Changing an antibody's interface with a DUF4145 protein

The target is a DUF4145 domain-containing protein from Mycobacteriales. Its site is mostly helical and brings together residues from both ends of the sequence.

Target: MNVSAPVFLHFAQQILDGSVQVEHSQTARAAAFLARQALEELVDERCAQIGPNLDRATMTSKLIILRVLGDEPDAEAAASAWHGLSHACHHHAYELAPTAEEVRHLCRQVAGLLG

Starting antibody Fv: VH: QVQLQQSGAELMNPGASVKISCKSTGYTFTSYYMEWVKQRPGHGLEWMGEIYPKDGSTNHNEKFKGKAIFTADASSNTAYMELSSLTSEDSAVYYCARELSPLEYGLDYWGQGTLVTVSA VL: DVLMTQTPLSLPVSLGDQASISCRSSQTLLQSLLTTSLEWYLQKPGQSPKLLIYKDSNRASGVPDRVSGSGSGTDFTLKISRVEAEDLGVYYCFQRTLAYGTFGGGTKLEIK

Folding the sequences together gives this model.
């Protein structure tokens, strides 16, 4: 069991619900970063079950491998969450920032991969 | 005001499939999760899973993976649940329910329930 | 995986009595990190369930002050300070995580 992914999602939820204080304008981005870290850990865990020599592969390559060699519905969910979280983490203009509701949804998508 | 109106009762043969609808009014359908709950006669409530209508993303109780399929049609504000390979254990009342808010959990509005009866 | 154990299964009361219903989770420490809300629902005969309490102790709209929720971690309690006829029915606890939820088995509150 990957211990890091649940911890990252826990802190993301605490940021989103206000239990952990961050600068107000950074709430969604900080939560998205943590959820993205959780997703990276979960994808790595799934890829290790397929082939341990994927340590240097890009996330895009890992997602393709999961779709082809792993469980396709899980791979589709992971790819969808990855694209949303990457967008949320990489924006630079506040007018394009993700909402807390959008990031909460992305957290729920990532949490769905834990089981 | 928020309302969830479910389709009517179904009498089904074993092995068949059934599709239950849940039509939403009074709120932004695509911004809230829709949850599905099963209640067998003489049994309690059982969470089946959920759908996010904006993108069709779903989560399932593991027990219902392969049994229940959740879909949503944003143009008609309607969520659907399809049950396959029906057996007598699928005879139950099925509810749809909405979350309290996009940022909080809690099923604050429920449909009236849809009775599915699978003949022996 | 997670079990929600409600006690008692049946709670006979007289009108005006205090009622107390308990809910306990079997969740692991890792699963506890994902918990977002503990909720309570009342289902009256022939009706859909109705939300009473969410996030452990917050009352839903229209729920009277005599109904309260408390607890944390794995142990939760619903109390009704003065039972009225409208309080009769089956009470369910529900533990929500980010992606999943689990109902308790229910407690029937009924007249003695």
């Amino acid at each position: 069991m990957n211990v890091s992914a649940p911890v990252f999602l826990h802190f993301a939820q605490q940021i989103l619900d206000g239990s952990v204080q961050v600068e107000h304008s950074q709430t969604a981005r900080a939560a998205a970063f943590l959820a993205r870290q959780a997703l990276e850990e979960l994808v790595d865990e799934r890829c290790a079950q397929i082939g341990p020599n994927l340590d240097r592969a890009t996330m895009t390559s890992k997602l393709i491998i999961l779709r082809v060699l792993g469980d396709e519905p899980d791979a589709e969910a992971a790819a969808s969450a990855w694209h949303g979280l990457s967008h949320a983490c990489h924006h630079h203009a506040y007018e394009l920032a993700p909402t807390a509701e959008e990031v909460r949804h992305l957290c729920r998508q990532v949490a769905g991969l834990l089981g | 005001q928020v309302q969830l109106q479910q389709s009517g009762a179904e009498l089904m043969n074993p092995g068949a499939s059934v599709k239950i609808s849940c039509k939403s009014t009074g709120y932004t359908f695509t911004s809230y999760y829709m949850e599905w709950v099963k209640q067998r006669p003489g049994h309690g409530l059982e969470w089946m899973g959920e759908i996010y209508p904006k993108d069709g993303s779903t989560n399932h109780n593991e027990k219902f993976k392969g049994k229940a399929i959740f879909t949503a049609d944003a143009s008609s504000n309607t969520a659907y649940m399809e049950l396959s390979s029906l057996t007598s254990e699928d005879s139950a009342v099925y509810y749809c329910a909405r979350e309290l808010s996009p940022l909080e959990y809690g099923l604050d509005y429920w449909g009236q329930g849809t009775l599915v009866t699978v003949s022996a | 995986d997670v079990l929600m154990t409600q006690t008692p299964l049946s709670l006979p009361v007289s009108l005006g009595d205090q009622a107390s219903i308990s809910c306990r989770s079997s969740q692991t420490l890792l699963q506890s990190l994902l918990t977002t809300s503990l909720e309570w629902y009342l289902q009256k005969p022939g009706q859909s369930p109705k939300l009473l309490i969410y996030k452990d102790s917050n009352r839903a709209s229209g729920v009277p002050d005599r109904v309260s929720g408390s607890g944390s971690g794995t142990d939760f309690t619903l109390k009704i300070s003065r039972v009225e006829a409208e309080d009769l029915g089956v009470y369910y606890c529900f533990q929500r995580t980010l992606a999943y939820g689990t109902f308790g088995g229910g407690t029937k509150l009924e007249i003695k």

Numbering is sequential along each chain. At the start, heavy-chain loops surround target Arg104, His105 and Arg108, while light-chain leucines cover a patch around target Pro6. Every structure and binding effect here comes from a predictive model, with nothing measured. Each design is built from and compared with the reference, the best so far, and its changes carry forward only if it becomes the new reference.

The first design combines heavy-chain Pro102His and Leu103Gly with light-chain Thr36Ile. The proline and leucine contact target Glu101 and Arg104, and the threonine grazes target Gln13. Predicted affinity worsens sharply. The model cannot place the antibody reliably, perhaps because removing proline and adding glycine loosens the loop.

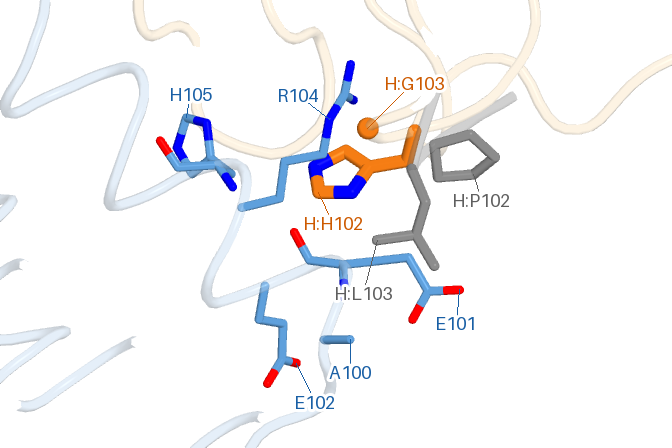
Heavy-chain Pro102His and Leu103Gly on the reference pose near target Glu101 and Arg104, with old side chains gray, new ones orange and target residues blue. Only one of the repeated predictions is pictured each time, with dashes for its possible hydrogen bonds; some don't hold up in repeat predictions, and the text doesn't count them.

Next come heavy-chain Tyr52Trp and light-chain Leu98Glu. The tyrosine rests against target His105, the leucine against target Gln13 and Ala111. With both applied, binding is expected to be greatly reduced. Tryptophan still meets His105, and glutamate gains a hydrogen bond to Gln13 and a salt bridge to target Arg104, but heavy-chain Pro102 loses its backbone bond to that arginine. Burying a charge may cost more than the new bonds repay.

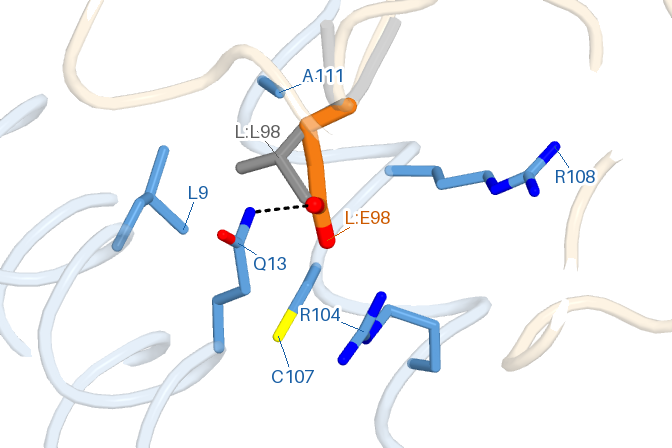
Light-chain Leu98Glu among target Gln13, Arg104, Arg108 and Ala111.

Heavy-chain Ser31Asp, Tyr32His and Pro102Thr alter two residues without steady contacts and the proline lying against target Glu101. This variant is predicted to bind better and becomes the reference. Threonine hydrogen-bonds to the Glu101 backbone and leans on target Arg104. Unlike proline, it can donate hydrogen bonds, a plausible benefit, though the other changes may help indirectly.

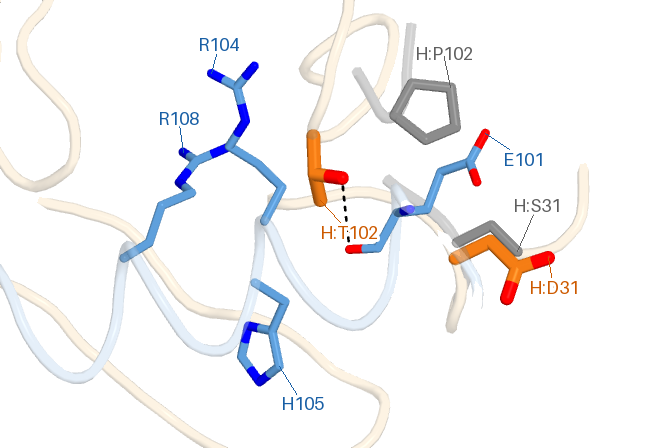
Heavy-chain Pro102Thr and Ser31Asp with target Glu101 and Arg104.

Heavy-chain Glu104Ser and light-chain Tyr100Arg replace residues that have no stable target contact in this reference. Predicted affinity improves, making this the new reference. Serine remains out of contact, and arginine only brushes target Gly112 and Leu114, so the contacts do not explain the gain.

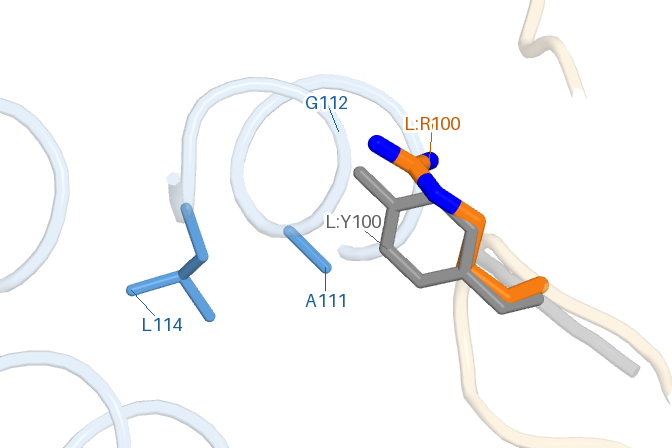
Light-chain Tyr100Arg near target Gly112 and Leu114.

Heavy-chain Tyr52Leu removes the ring beside target His105, while light-chain Leu33Ile and Leu34Met reshape the leucines around target Pro6. With these applied, modelled binding is much reduced. Most contacts persist, but methionine misses target Leu9, and heavy-chain Thr102 loses its bond to target Glu101 and its packing against target Arg104. Shape may matter here as well as hydrophobicity.

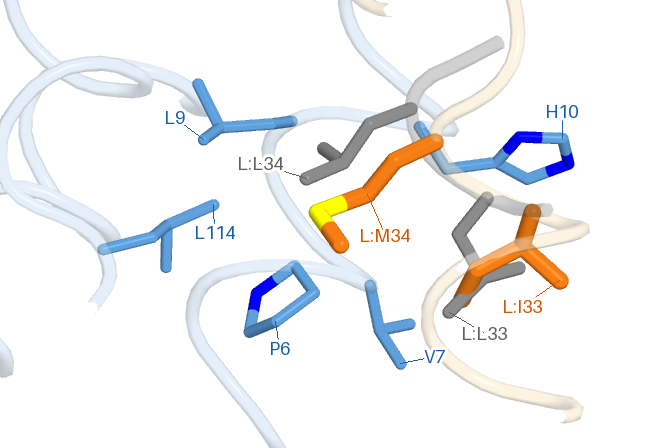
Light-chain Leu33Ile and Leu34Met with target Pro6, Leu9 and His10.

Heavy-chain Glu50Gly, Tyr52Gly and Leu103Phe change a salt-bridge partner of target Arg108, the ring at target His105 and the leucine over target Ala100, Glu101 and Arg104. The variant is predicted to be far less able to bind. No dependable pose emerges, plausibly because the glycines strip away both charge pairing and packing.

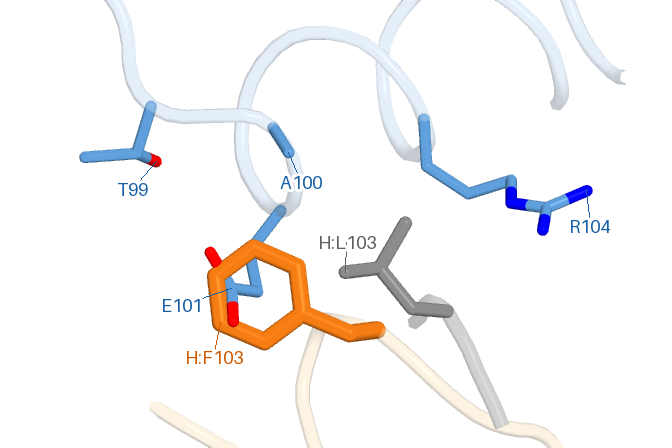
Heavy-chain Leu103Phe on the reference pose near target Ala100, Glu101 and Arg104.

Heavy-chain Thr102Ile and Leu103Phe, both at target Glu101 and Arg104, join light-chain Leu98Asp, where leucine touches target Gln13, Arg108 and Ala111. Predicted affinity worsens. Phenylalanine keeps the packing at its position, but isoleucine loses the Glu101 hydrogen bond, and aspartate trades leucine's contacts for a salt bridge to Arg104. That bridge probably cannot cover the losses.

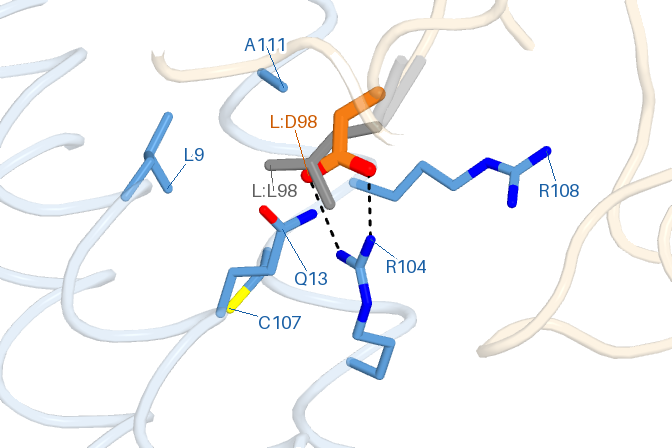
Light-chain Leu98Asp with target Gln13, Arg104 and Arg108.

Heavy-chain Tyr33Phe, Tyr52Phe and Glu99Gln alter two tyrosines at target His105, the first hydrogen-bonded to it, and a glutamate paired with target Arg108. With these applied, binding is expected to fall steeply. The pose becomes uncertain despite the similar side-chain shapes, suggesting that the hydroxyls, the charge or both matter.

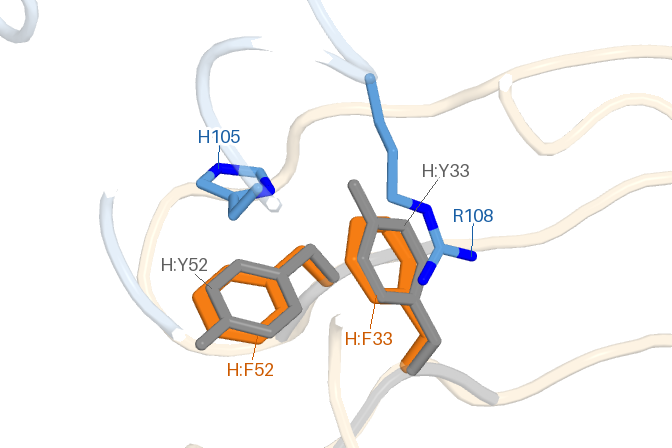
Heavy-chain Tyr33Phe and Tyr52Phe on the reference pose beside target His105 and Arg108.

Heavy-chain Asn59Phe and Thr102Lys come with light-chain Leu34Phe. The asparagine skims target Arg108, the threonine bonds to target Glu101, and the leucine nestles among target Pro6, Leu9 and Leu114. This variant is predicted to bind far less well. It has no reliable placement, and the three larger side chains may crowd the interface.

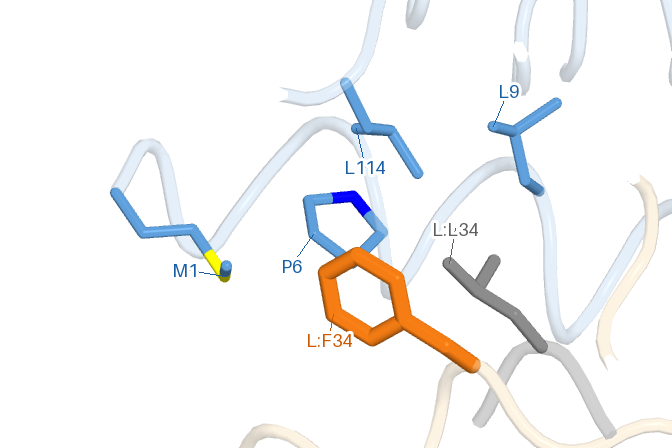
Light-chain Leu34Phe with target Pro6, Leu9 and Leu114.

Heavy-chain Glu35Asp and Tyr52Ser shorten residues that respectively graze target Arg108 and rest on target His105, while light-chain Leu98Phe enlarges the leucine at target Ala111. Predicted affinity worsens greatly. The model finds no convincing arrangement, leaving lost packing and added bulk as possible causes.

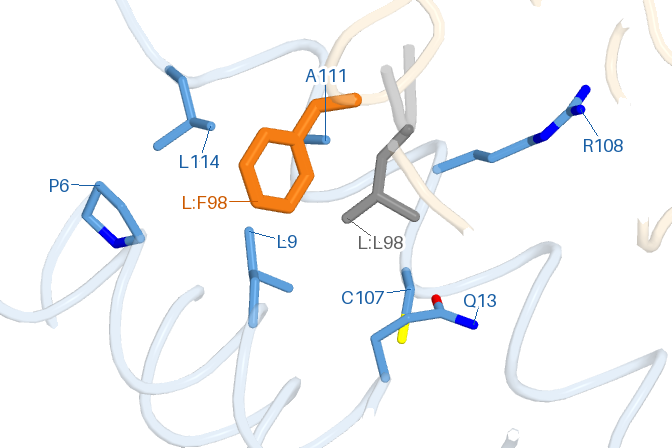
Light-chain Leu98Phe with target Gln13, Arg108 and Ala111.

Heavy-chain Tyr52Arg replaces the ring at target His105, and light-chain Arg96Lys alters a positive residue close to target Arg108. With both applied, modelled binding is strongly reduced, and the pose is unresolved. Lysine retains the like charge while the new arginine adds another, which may suit this arginine-bearing helix poorly.

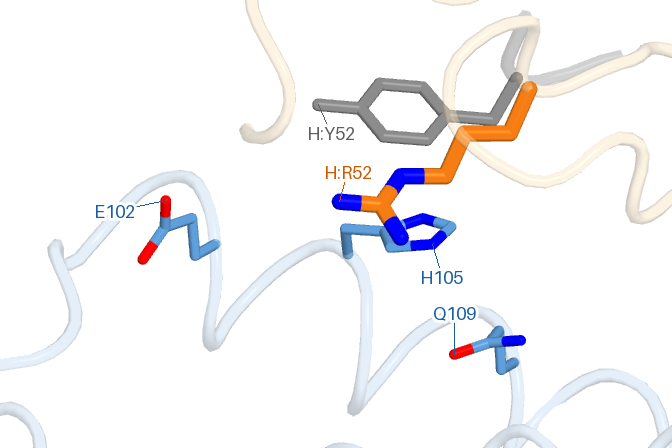
Heavy-chain Tyr52Arg on the reference pose near target Glu102, His105 and Gln109.

Heavy-chain Glu50Gln neutralizes a salt-bridge partner of target Arg108, while light-chain Arg96Asp reverses the positive charge nearby. The variant is predicted to be much less able to bind, with no settled pose. An acid added at one position apparently need not make up for one removed at another, and light-chain Arg96 might also support the antibody's own loops.

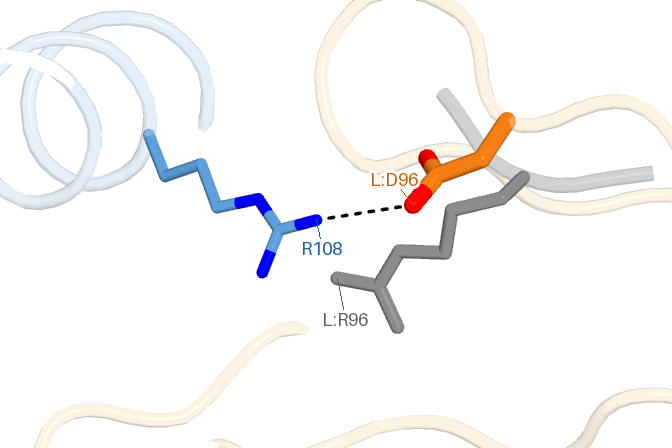
Light-chain Arg96Asp with target Arg108.

Heavy-chain Ser57Asp, Leu103Phe and Tyr105Pro change residues touching target Gln109, Arg104 and Arg108, respectively. Predicted affinity drops sharply. Aspartate gains a hydrogen bond to Gln109, but phenylalanine loses target Ala100 and Glu101, and proline makes no lasting contact. The lost packing likely outweighs the added bond.

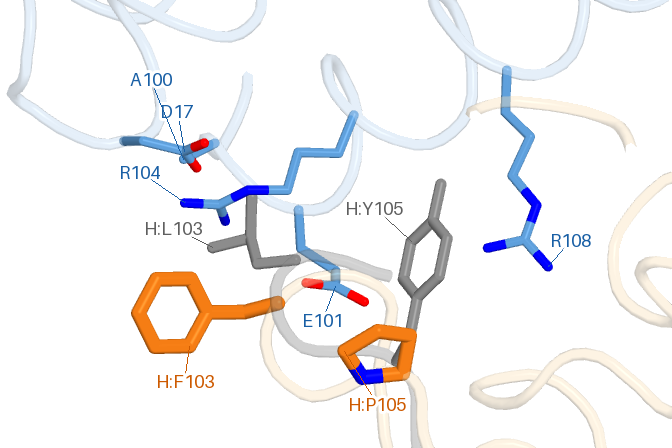
Heavy-chain Leu103Phe and Tyr105Pro with target Glu101, Arg104 and Arg108.

Heavy-chain Tyr52Asn, Leu103His and Tyr105Val replace side chains lying against target His105, Arg104 and Arg108, in that order. With these applied, binding is expected to be far weaker. No trustworthy pose remains, perhaps because packing is disturbed on several turns of one helix.

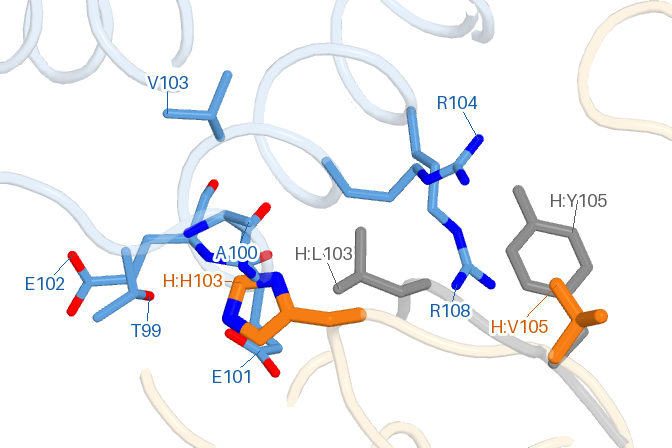
Heavy-chain Leu103His and Tyr105Val on the reference pose near target Arg104 and Arg108.

Heavy-chain Tyr52His and Leu103Asp again alter the ring at target His105 and the leucine spanning target Ala100, Glu101 and Arg104. This variant is predicted to bind about as well, so the reference stays. Histidine keeps the His105 contact, while aspartate touches only Arg104. A polar ring may stand in for tyrosine, and negative charge near the arginine may offset lost packing.

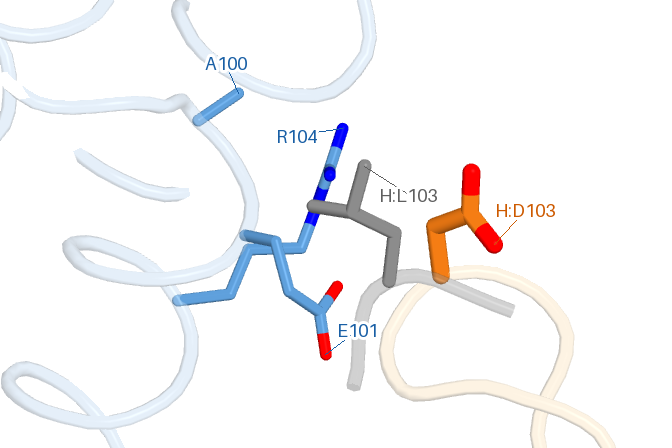
Heavy-chain Leu103Asp with target Ala100, Glu101 and Arg104.

Heavy-chain Ser57Gly and Tyr105Met accompany light-chain Thr35Asn. The serine touches target Gln109 and the tyrosine target Arg108, while the threonine has no steady partner. Predicted affinity improves, and this becomes the reference. Methionine keeps the Arg108 contact, glycine scarcely reaches Gln109, and asparagine stays out of contact. Heavy-chain Tyr33 now hydrogen-bonds to Gln109, and both it and heavy-chain Asp55 press against target His105. The changes may together let these neighbours settle closer.

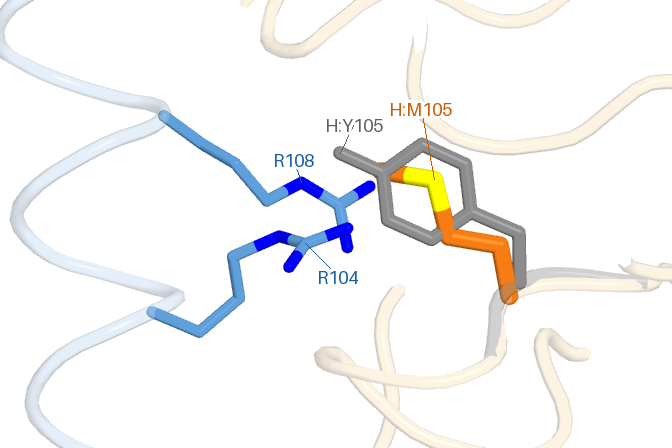
Heavy-chain Tyr105Met with target Arg104 and Arg108.

Heavy-chain Asp55Thr replaces a hydrogen-bond partner of target His105. Alongside it, light-chain Leu33Tyr and Leu98Ile alter leucines at target Pro6 and at target Arg104 and Ala111. With these applied, modelled binding is reduced. Tyrosine preserves the old contacts, but isoleucine misses Arg104 and threonine loses hold of His105. Hydrogen bonds from heavy-chain Tyr33 and Thr102 also disappear, so a thinner polar network may be responsible.

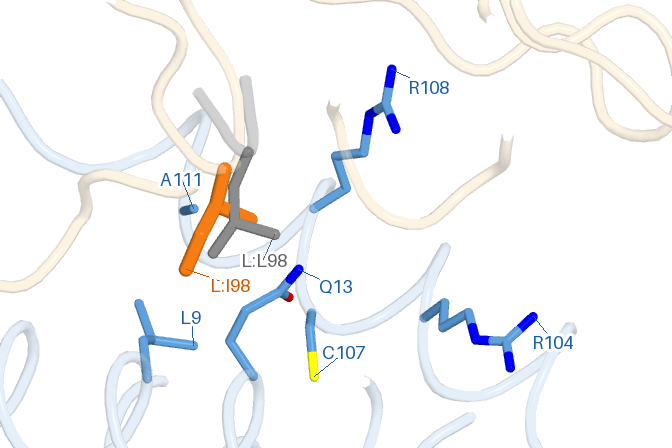
Light-chain Leu98Ile with target Gln13, Arg104, Arg108 and Ala111.

The best design overall carries heavy-chain Ser31Asp, Tyr32His, Ser57Gly, Pro102Thr, Glu104Ser and Tyr105Met, plus light-chain Thr35Asn and Tyr100Arg. It is predicted to bind far better than the start, with a confidently modelled interface.

Final design: VH: QVQLQQSGAELMNPGASVKISCKSTGYTFTDHYMEWVKQRPGHGLEWMGEIYPKDGGTNHNEKFKGKAIFTADASSNTAYMELSSLTSEDSAVYYCARELSTLSMGLDYWGQGTLVTVSA VL: DVLMTQTPLSLPVSLGDQASISCRSSQTLLQSLLNTSLEWYLQKPGQSPKLLIYKDSNRASGVPDRVSGSGSGTDFTLKISRVEAEDLGVYYCFQRTLARGTFGGGTKLEIK

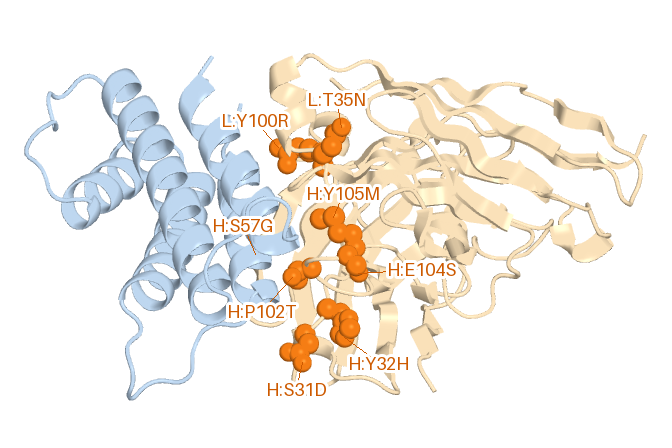
The final complex, with the target pale blue, the antibody pale orange and side chains that differ from the start as orange spheres.

The predictions favor an acidic cradle for target Arg108, formed by heavy-chain Glu35, Glu50 and Glu99, with a long side chain such as heavy-chain Met105 alongside. At target His105, they favor polar rings at heavy-chain positions 33 and 52 and a hydrogen bond from heavy-chain Asp55. Target Glu101 and Arg104 suit the small hydrogen-bond donor heavy-chain Thr102, followed by leucine, although aspartate is tolerated there together with heavy-chain His52. Light-chain leucines 30, 33, 34 and 98 supply nonpolar cover for the patch containing target Val3, Pro6, Leu9 and Ala111.

The predictions disfavor designs that neutralize the cradle, lose the polar ring at heavy-chain position 52, or replace light-chain Leu33, Leu34 or Leu98, even when a new salt bridge results. Because every design combines changes, these preferences are inferences, and none is isolated to a single substitution.